# Designing a minibinder against a bacterial glyoxalase

The binder covers a stretch of loop and strand, with a helix alongside, on a glyoxalase from Gammaproteobacteria. This surface mixes hydrophobic side chains, charged groups and exposed backbone. All structures and binding effects here are computed, not measured.

Target sequence: MIEINGIAHLGIRIANFDRSIGFYRSLGFELTRDDPAEGVVVLSHPSGVVLNLLDSATSDNGNRNILMDEEQLYPGLTHIALQVADIVTAQREITALGLVITEGPVRFGDGSVSIFFRDPDRNVIELTQPQDNTI

Starting binder: MTEEEVIEYLKEKGFDAEVDEEDKVFIITRTDEDGDIYQANVLSSKIEKFLKENPDRHLELIKIN

Each candidate carries replacements in the parent sequence, the best design so far. Residues numbered up to 65 are the binder's; all higher numbers are the target's.

## Candidate 1

What does p.Asp23Ile do in a binder loop?

Result: It ranks worse. Asp23 lies against target Val100 and forms a salt bridge with Arg122, whereas the variant has no reliable pose. Isoleucine cannot pair with arginine, which may contribute.

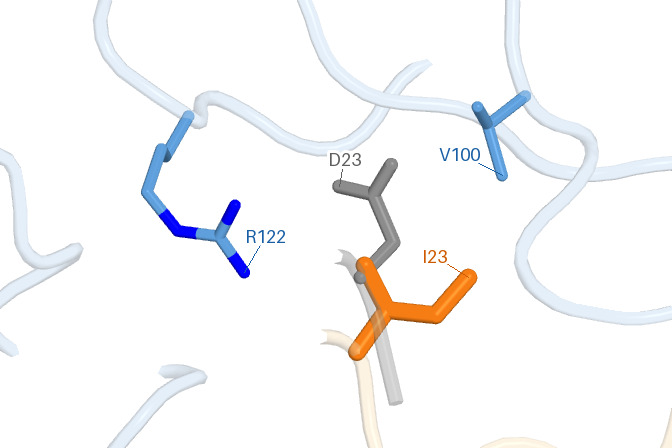
p.Asp23Ile near target Val100 and Arg122, with the old side chain gray, the new one orange and target residues blue. Dashes in these pictures mark polar contacts in a single prediction; the discussion ignores those that don't recur across predictions.

## Candidate 2

How does p.Lys63Phe, near the binder's C-terminus, fare?

Result: Computed binding goes down sharply. Lys63 only grazes target Val88, too little contact to explain why the aromatic variant cannot be placed with confidence.

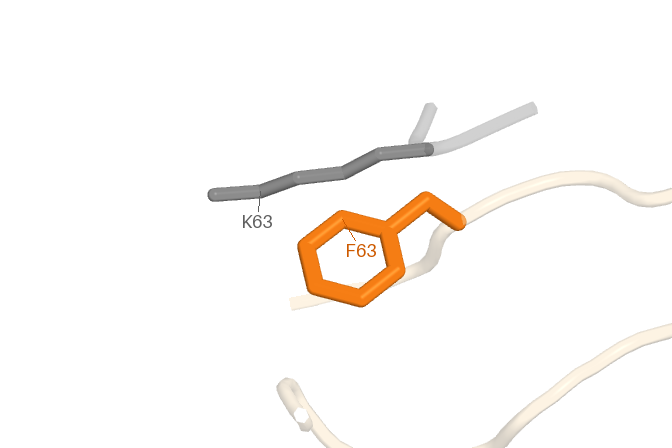
p.Lys63Phe overlaid on the parent's pose, with no target residue in range.

## Candidate 3

What follows from p.Gln39Leu in the third strand?

Result: This is a much poorer predicted binder, with an uncertain pose. Gln39 brushes target Gln91 and Pro105; its amide may suit that partly polar edge better than leucine does.

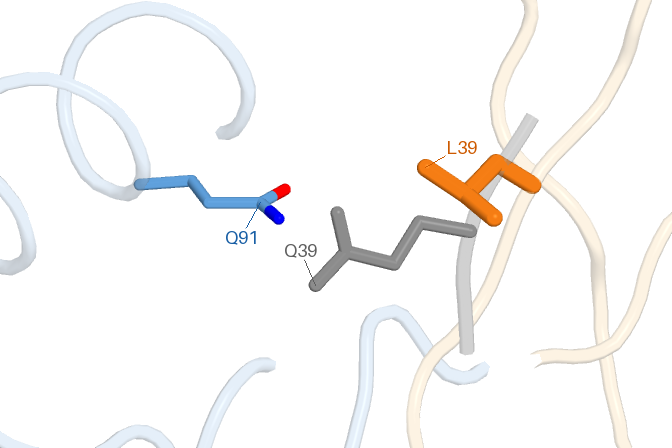
p.Gln39Leu beside target Gln91.

## Candidate 4

What about p.Val42Ala + p.Leu43Val + p.Lys46Glu, in and just after that strand?

Result: Predicted binding is essentially unchanged, and the parent sequence stays. Position 42 remains peripheral, while Val43 gives up leucine's packing against target Thr102 and Glu103. Glu46 turns a salt bridge with Glu103 into a like-charge encounter. The pose shifts, perhaps compensating: binder Arg57 pairs with Glu103 and meets Val106, and Asp56 makes a backbone hydrogen bond with Gly109.

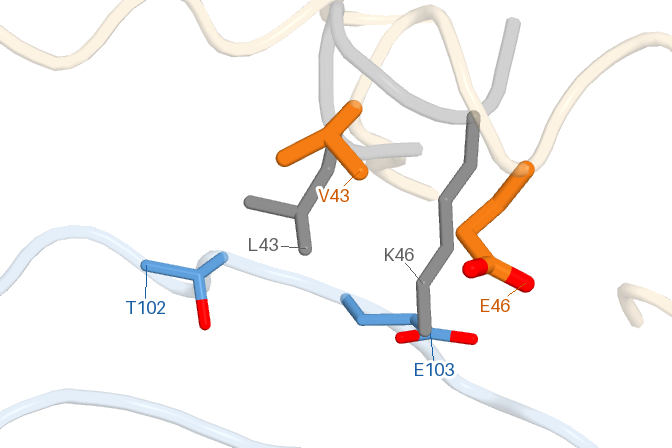
p.Leu43Val + p.Lys46Glu beside target Thr102 and Glu103.

## Candidate 5

How does the loop pair p.Arg57Pro + p.His58Glu compare?

Result: The predicted effect is positive, and this becomes the parent sequence. Neither position holds a lasting target contact before or after, but binder Gln39 gains a hydrogen bond to target Gln91. Proline might stiffen the loop, though the replacements cannot be judged separately.

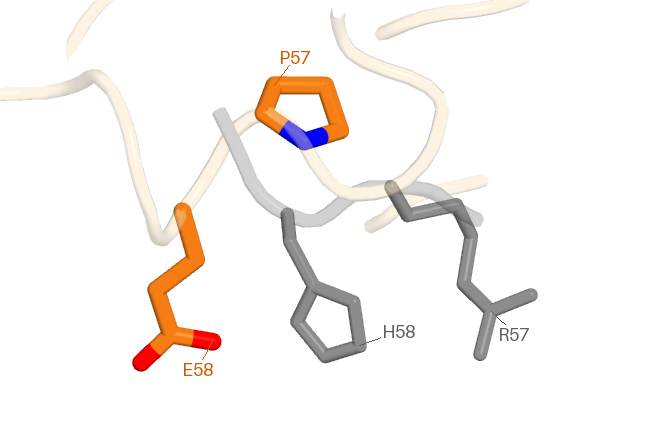
p.Arg57Pro + p.His58Glu, the old binder overlaid on the new pose, with no target residue in range.

## Candidate 6

What does p.Glu60Val do in the same loop?

Result: It ranks better and is carried forward. Glu60 skims target Pro105, Val60 has no persistent contact, and the hydrogen bond from binder Gln39 to Gln91 disappears. These contacts do not explain the gain.

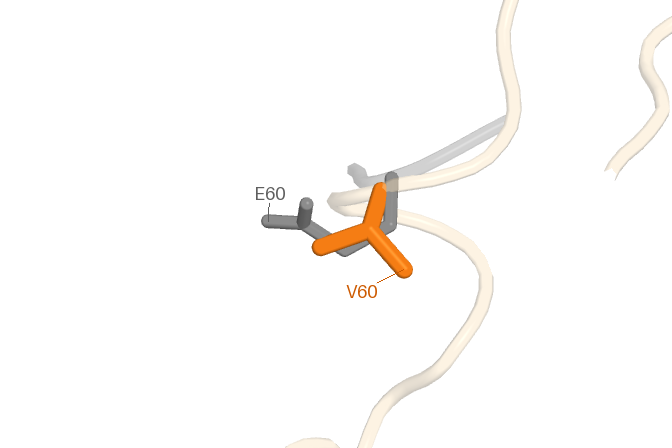
p.Glu60Val, with no target residue in range.

## Candidate 7

How does p.Asn41Gln, in the third strand, fare?

Result: It is expected to be a far weaker binder, and no dependable pose emerges. Asn41 rests against target Ile101 and Glu103, hydrogen-bonds to the Ile101 backbone and pairs backbone to backbone with Gly104. An extra methylene may misplace the amide in this setting.

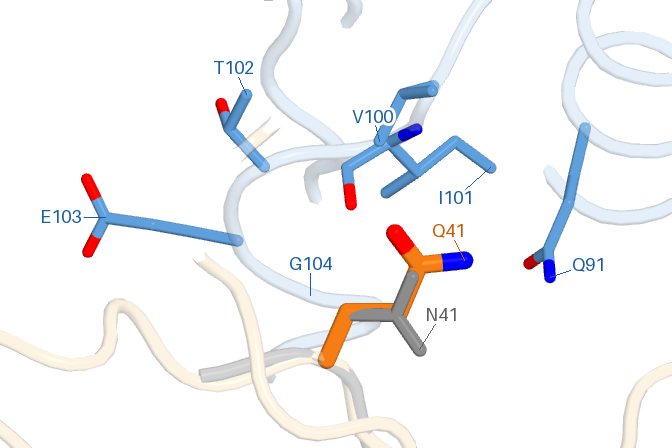
p.Asn41Gln overlaid on the parent's pose, near target Ile101, Glu103 and Gly104.

## Candidate 8

What follows from p.Asn41Gln + p.Phe50Tyr + p.Ile62Leu?

Result: Computed binding falls steeply, leaving the pose unresolved. In the parent sequence, Phe50, in the second helix, has no steady target contact, while loop residue Ile62 nestles against target Pro105, Val106 and Arg107. The Asn41 replacement alone could account for the fall.

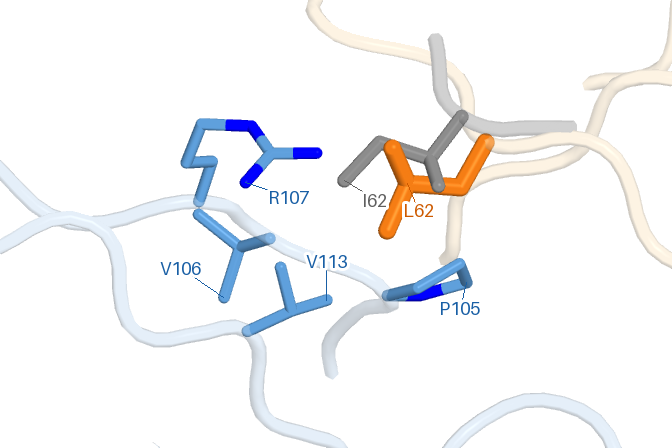
p.Ile62Leu overlaid on the parent's pose, near target Pro105, Val106, Arg107 and Val113.

## Candidate 9

What does p.Ile62Leu do alone?

Result: It ranks far worse. Leucine meets the same target residues, Pro105, Val106 and Arg107, so the contacts leave the drop unexplained. Isoleucine's branch near the backbone may give a better fit.

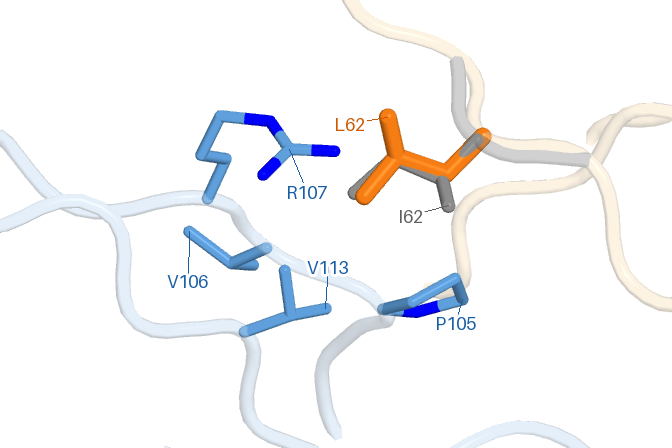
p.Ile62Leu beside target Pro105, Val106, Arg107 and Val113.

## Candidate 10

How does p.Asn41Gln + p.Ile62Leu compare?

Result: The predicted effect is strongly negative, with no trustworthy pose. Both the hydrogen-bonding site at target Ile101 and the packing around Pro105 are altered, and neither replacement rescues the other.

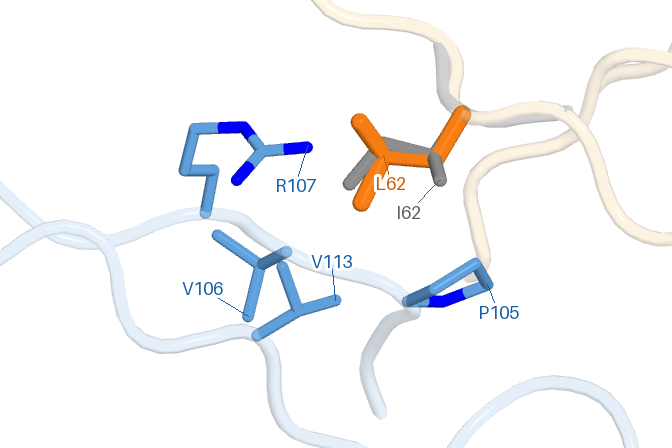
p.Ile62Leu overlaid on the parent's pose, near target Pro105, Val106, Arg107 and Val113.

## Candidate 11

What about p.Asn41Thr?

Result: This is a far poorer predicted binder, and its placement is uncertain. Threonine's short, branched side chain may be unable to reproduce asparagine's hydrogen bond to the target's Ile101 backbone.

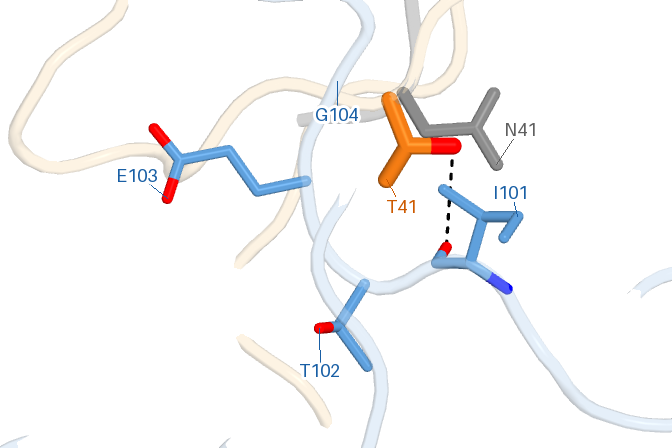
p.Asn41Thr beside target Ile101, Thr102, Glu103 and Gly104.

## Candidate 12

How does p.Asp23Asn + p.Asn41Gln + p.Val42Ile fare?

Result: Computed binding goes up, making this the parent sequence. Asn23 stays against target Val100 without the Arg122 salt bridge. Gln41 keeps the bonds to Ile101 and Gly104 but leaves Glu103, and Ile42 only brushes Thr102 and Glu103.

Elsewhere, binder Ala40 settles against Gly104, Leu43 pairs backbones with Thr102, and Lys46 hydrogen-bonds to the Met68 backbone. Binder Asp20, Val25 and Leu43 lose their packing with Val100, Thr102 and Glu103, respectively. Since p.Asn41Gln alone ranks far worse, its effect appears to depend on its companions, perhaps through more extensive strand pairing.

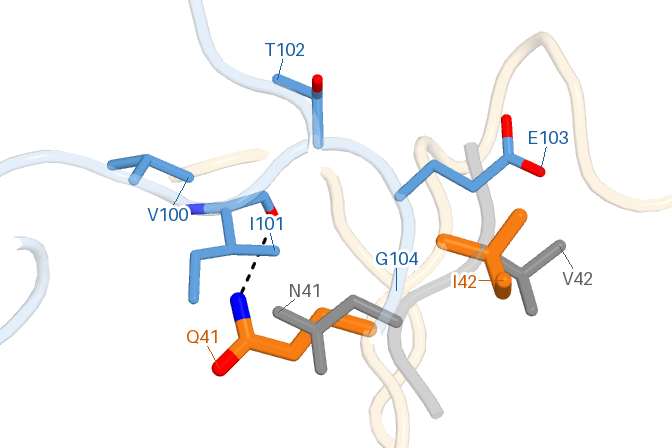
p.Asn41Gln + p.Val42Ile along target Val100 to Gly104.

## Candidate 13

What follows from p.Phe15Met + p.Phe50Val + p.Val60Lys?

Result: It ranks much worse and cannot be positioned reliably. Loop residue Phe15 has no regular target contact, but Phe50 and Val60 now both lie against target Val106, and Val60 pairs backbones with Arg107. Less hydrophobic cover, or a lysine near that arginine, could be responsible.

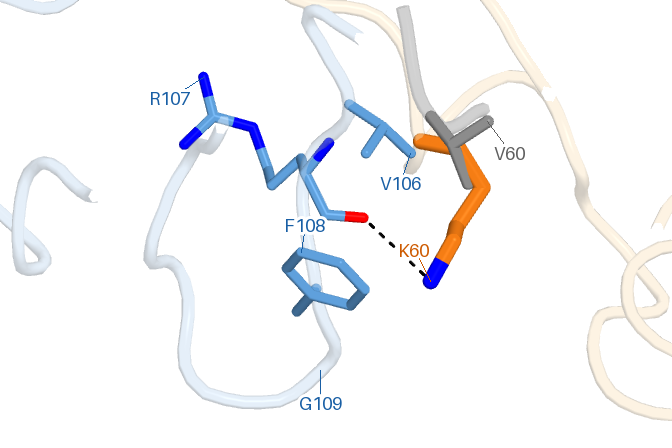
p.Val60Lys beside target Val106, Arg107, Phe108 and Gly109.

## Candidate 14

What does p.Gln41Asn + p.Ile62Lys do?

Result: A much weaker binder is expected, with no convincing pose. Gln41 bonds to the target's Ile101 backbone, and Ile62 sits against Pro105, Arg107 and Val113. Lysine plausibly suits that patch poorly, but the shorter amide at 41 may also matter.

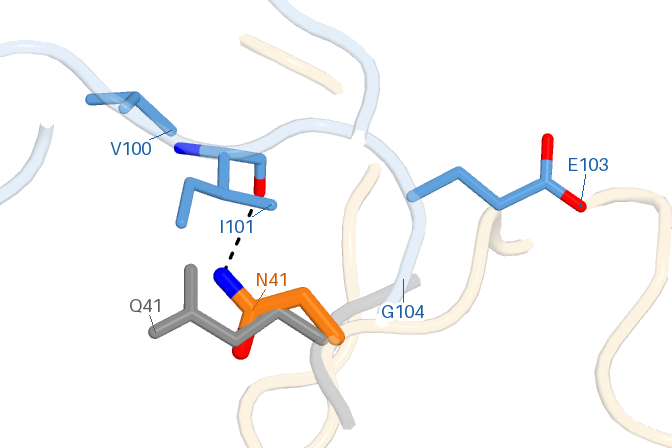
p.Gln41Asn beside target Val100, Ile101, Glu103 and Gly104.

## Candidate 15

How does p.Leu43Phe, in the third strand, compare?

Result: The predicted effect is strongly negative, and the pose becomes doubtful. Leu43 meets target Thr102 through both packing and backbone hydrogen bonding. A rigid ring may crowd that pairing.

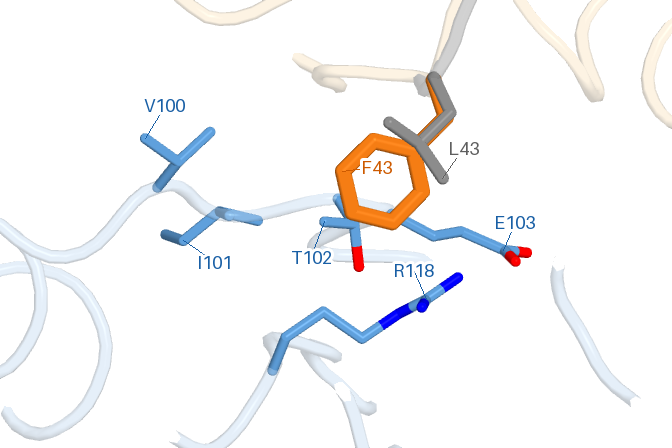
p.Leu43Phe overlaid on the parent's pose, near target Thr102, Glu103 and Arg118.

## Candidate 16

What about p.Leu43Phe + p.Phe50Asn?

Result: Computed binding drops heavily, without a credible pose. Besides placing a ring at target Thr102, this swaps the aromatic partner of Val106 for a small polar residue. Since p.Leu43Phe alone ranks far worse, asparagine's share is unknown.

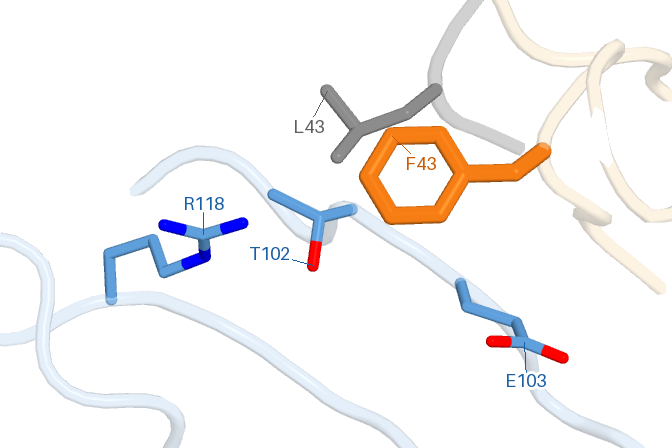
p.Leu43Phe beside target Thr102, Glu103 and Arg118.

## Candidate 17

How does p.Gln41His + p.Ile62Val fare?

Result: It is a poorer predicted binder. His41 keeps the backbone pairing with target Gly104 and touches Glu103, but its other hydrogen bond moves from the Ile101 backbone to that of Gly104. Val62 contacts Val106 in place of Arg107.

The pose shifts: binder Gln39 bonds to Gln91, and Leu43 and Lys46 lean on Glu103. Meanwhile Ala40 leaves Gly104, and the bonds from Leu43 to Thr102 and from Lys46 to Met68 vanish. Looser strand pairing may explain the decline.

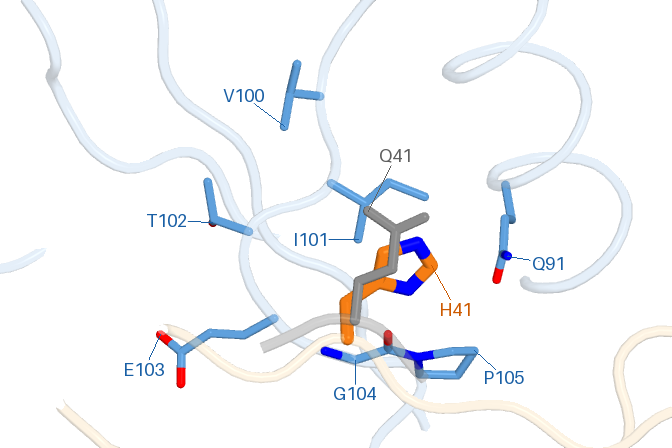
p.Gln41His near target Gln91 and Val100 to Pro105.

## Candidate 18

What does p.Ala40Ser do in the third strand?

Result: It ranks worse. Ala40 fits against target Gly104, whereas serine hydrogen-bonds to the backbone of Gly104 and Pro105. Those bonds may not repay the cost of stripping water from a hydroxyl.

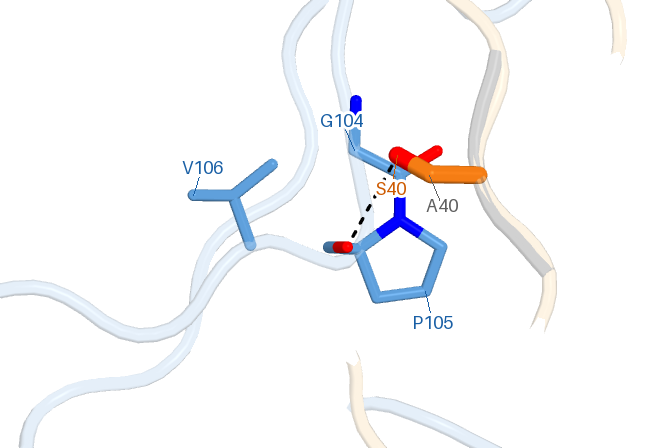
p.Ala40Ser beside target Gly104, Pro105 and Val106.

## Candidate 19

What follows from p.Leu43Gln?

Result: It is expected to be a far weaker binder, with no well-defined pose. Glutamine retains the backbone groups that pair with target Thr102, so the likelier problem is the loss of leucine's nonpolar packing there.

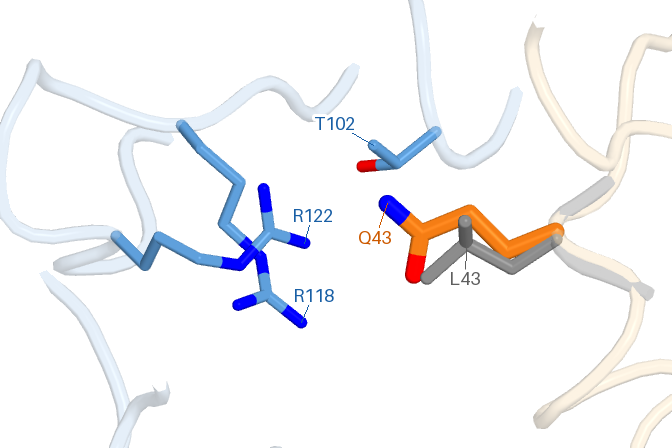
p.Leu43Gln overlaid on the parent's pose, near target Thr102, Arg118 and Arg122.

## The resulting design

Candidate 12 is the best overall, ranking far better than the start, with a confidently predicted interface. It carries p.Asp23Asn + p.Asn41Gln + p.Val42Ile + p.Arg57Pro + p.His58Glu + p.Glu60Val.

Final binder: MTEEEVIEYLKEKGFDAEVDEENKVFIITRTDEDGDIYQAQILSSKIEKFLKENPDPELVLIKIN

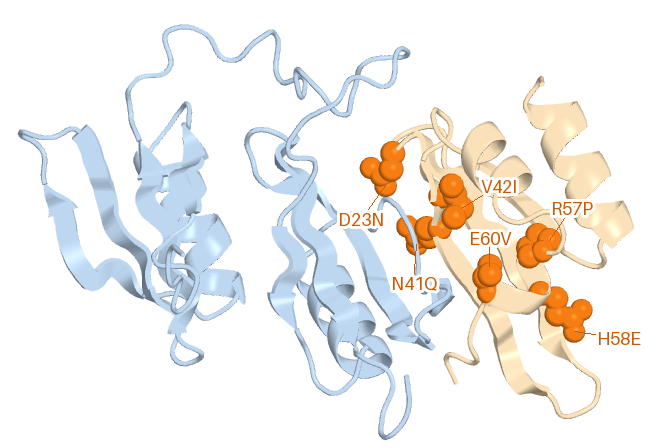
The final complex, with the target pale blue, the binder pale orange and side chains that differ from the start as orange spheres.

## What this target wants from a binder

The predictions favor a binder strand laid along target Ile101 to Gly104. It uses a small nonpolar Ala40 against Gly104, an amide at 41 reaching the Ile101 backbone, and an aliphatic Leu43 against Thr102. The preferred amide depends on context: asparagine at first, glutamine alongside Asn23 and Ile42.

They also favor hydrophobic cover nearby, with Phe50 and Val60 on target Val106, and isoleucine specifically at 62 against Pro105, Arg107 and Val113. At the edges, binder Asn23 meets Val100, Lys46 bonds to the Met68 backbone, and the Ile64 backbone bonds to Arg92. The starting salt bridges appear dispensable.

The predictions argue against serine at 40, threonine at 41, phenylalanine or glutamine at 43 and leucine at 62. They also disfavor the hydrophobic replacements tried at 23, 39 and 63, so extra hydrophobicity at the rim, like an extra hydrogen bond, is no guarantee of stronger computed binding.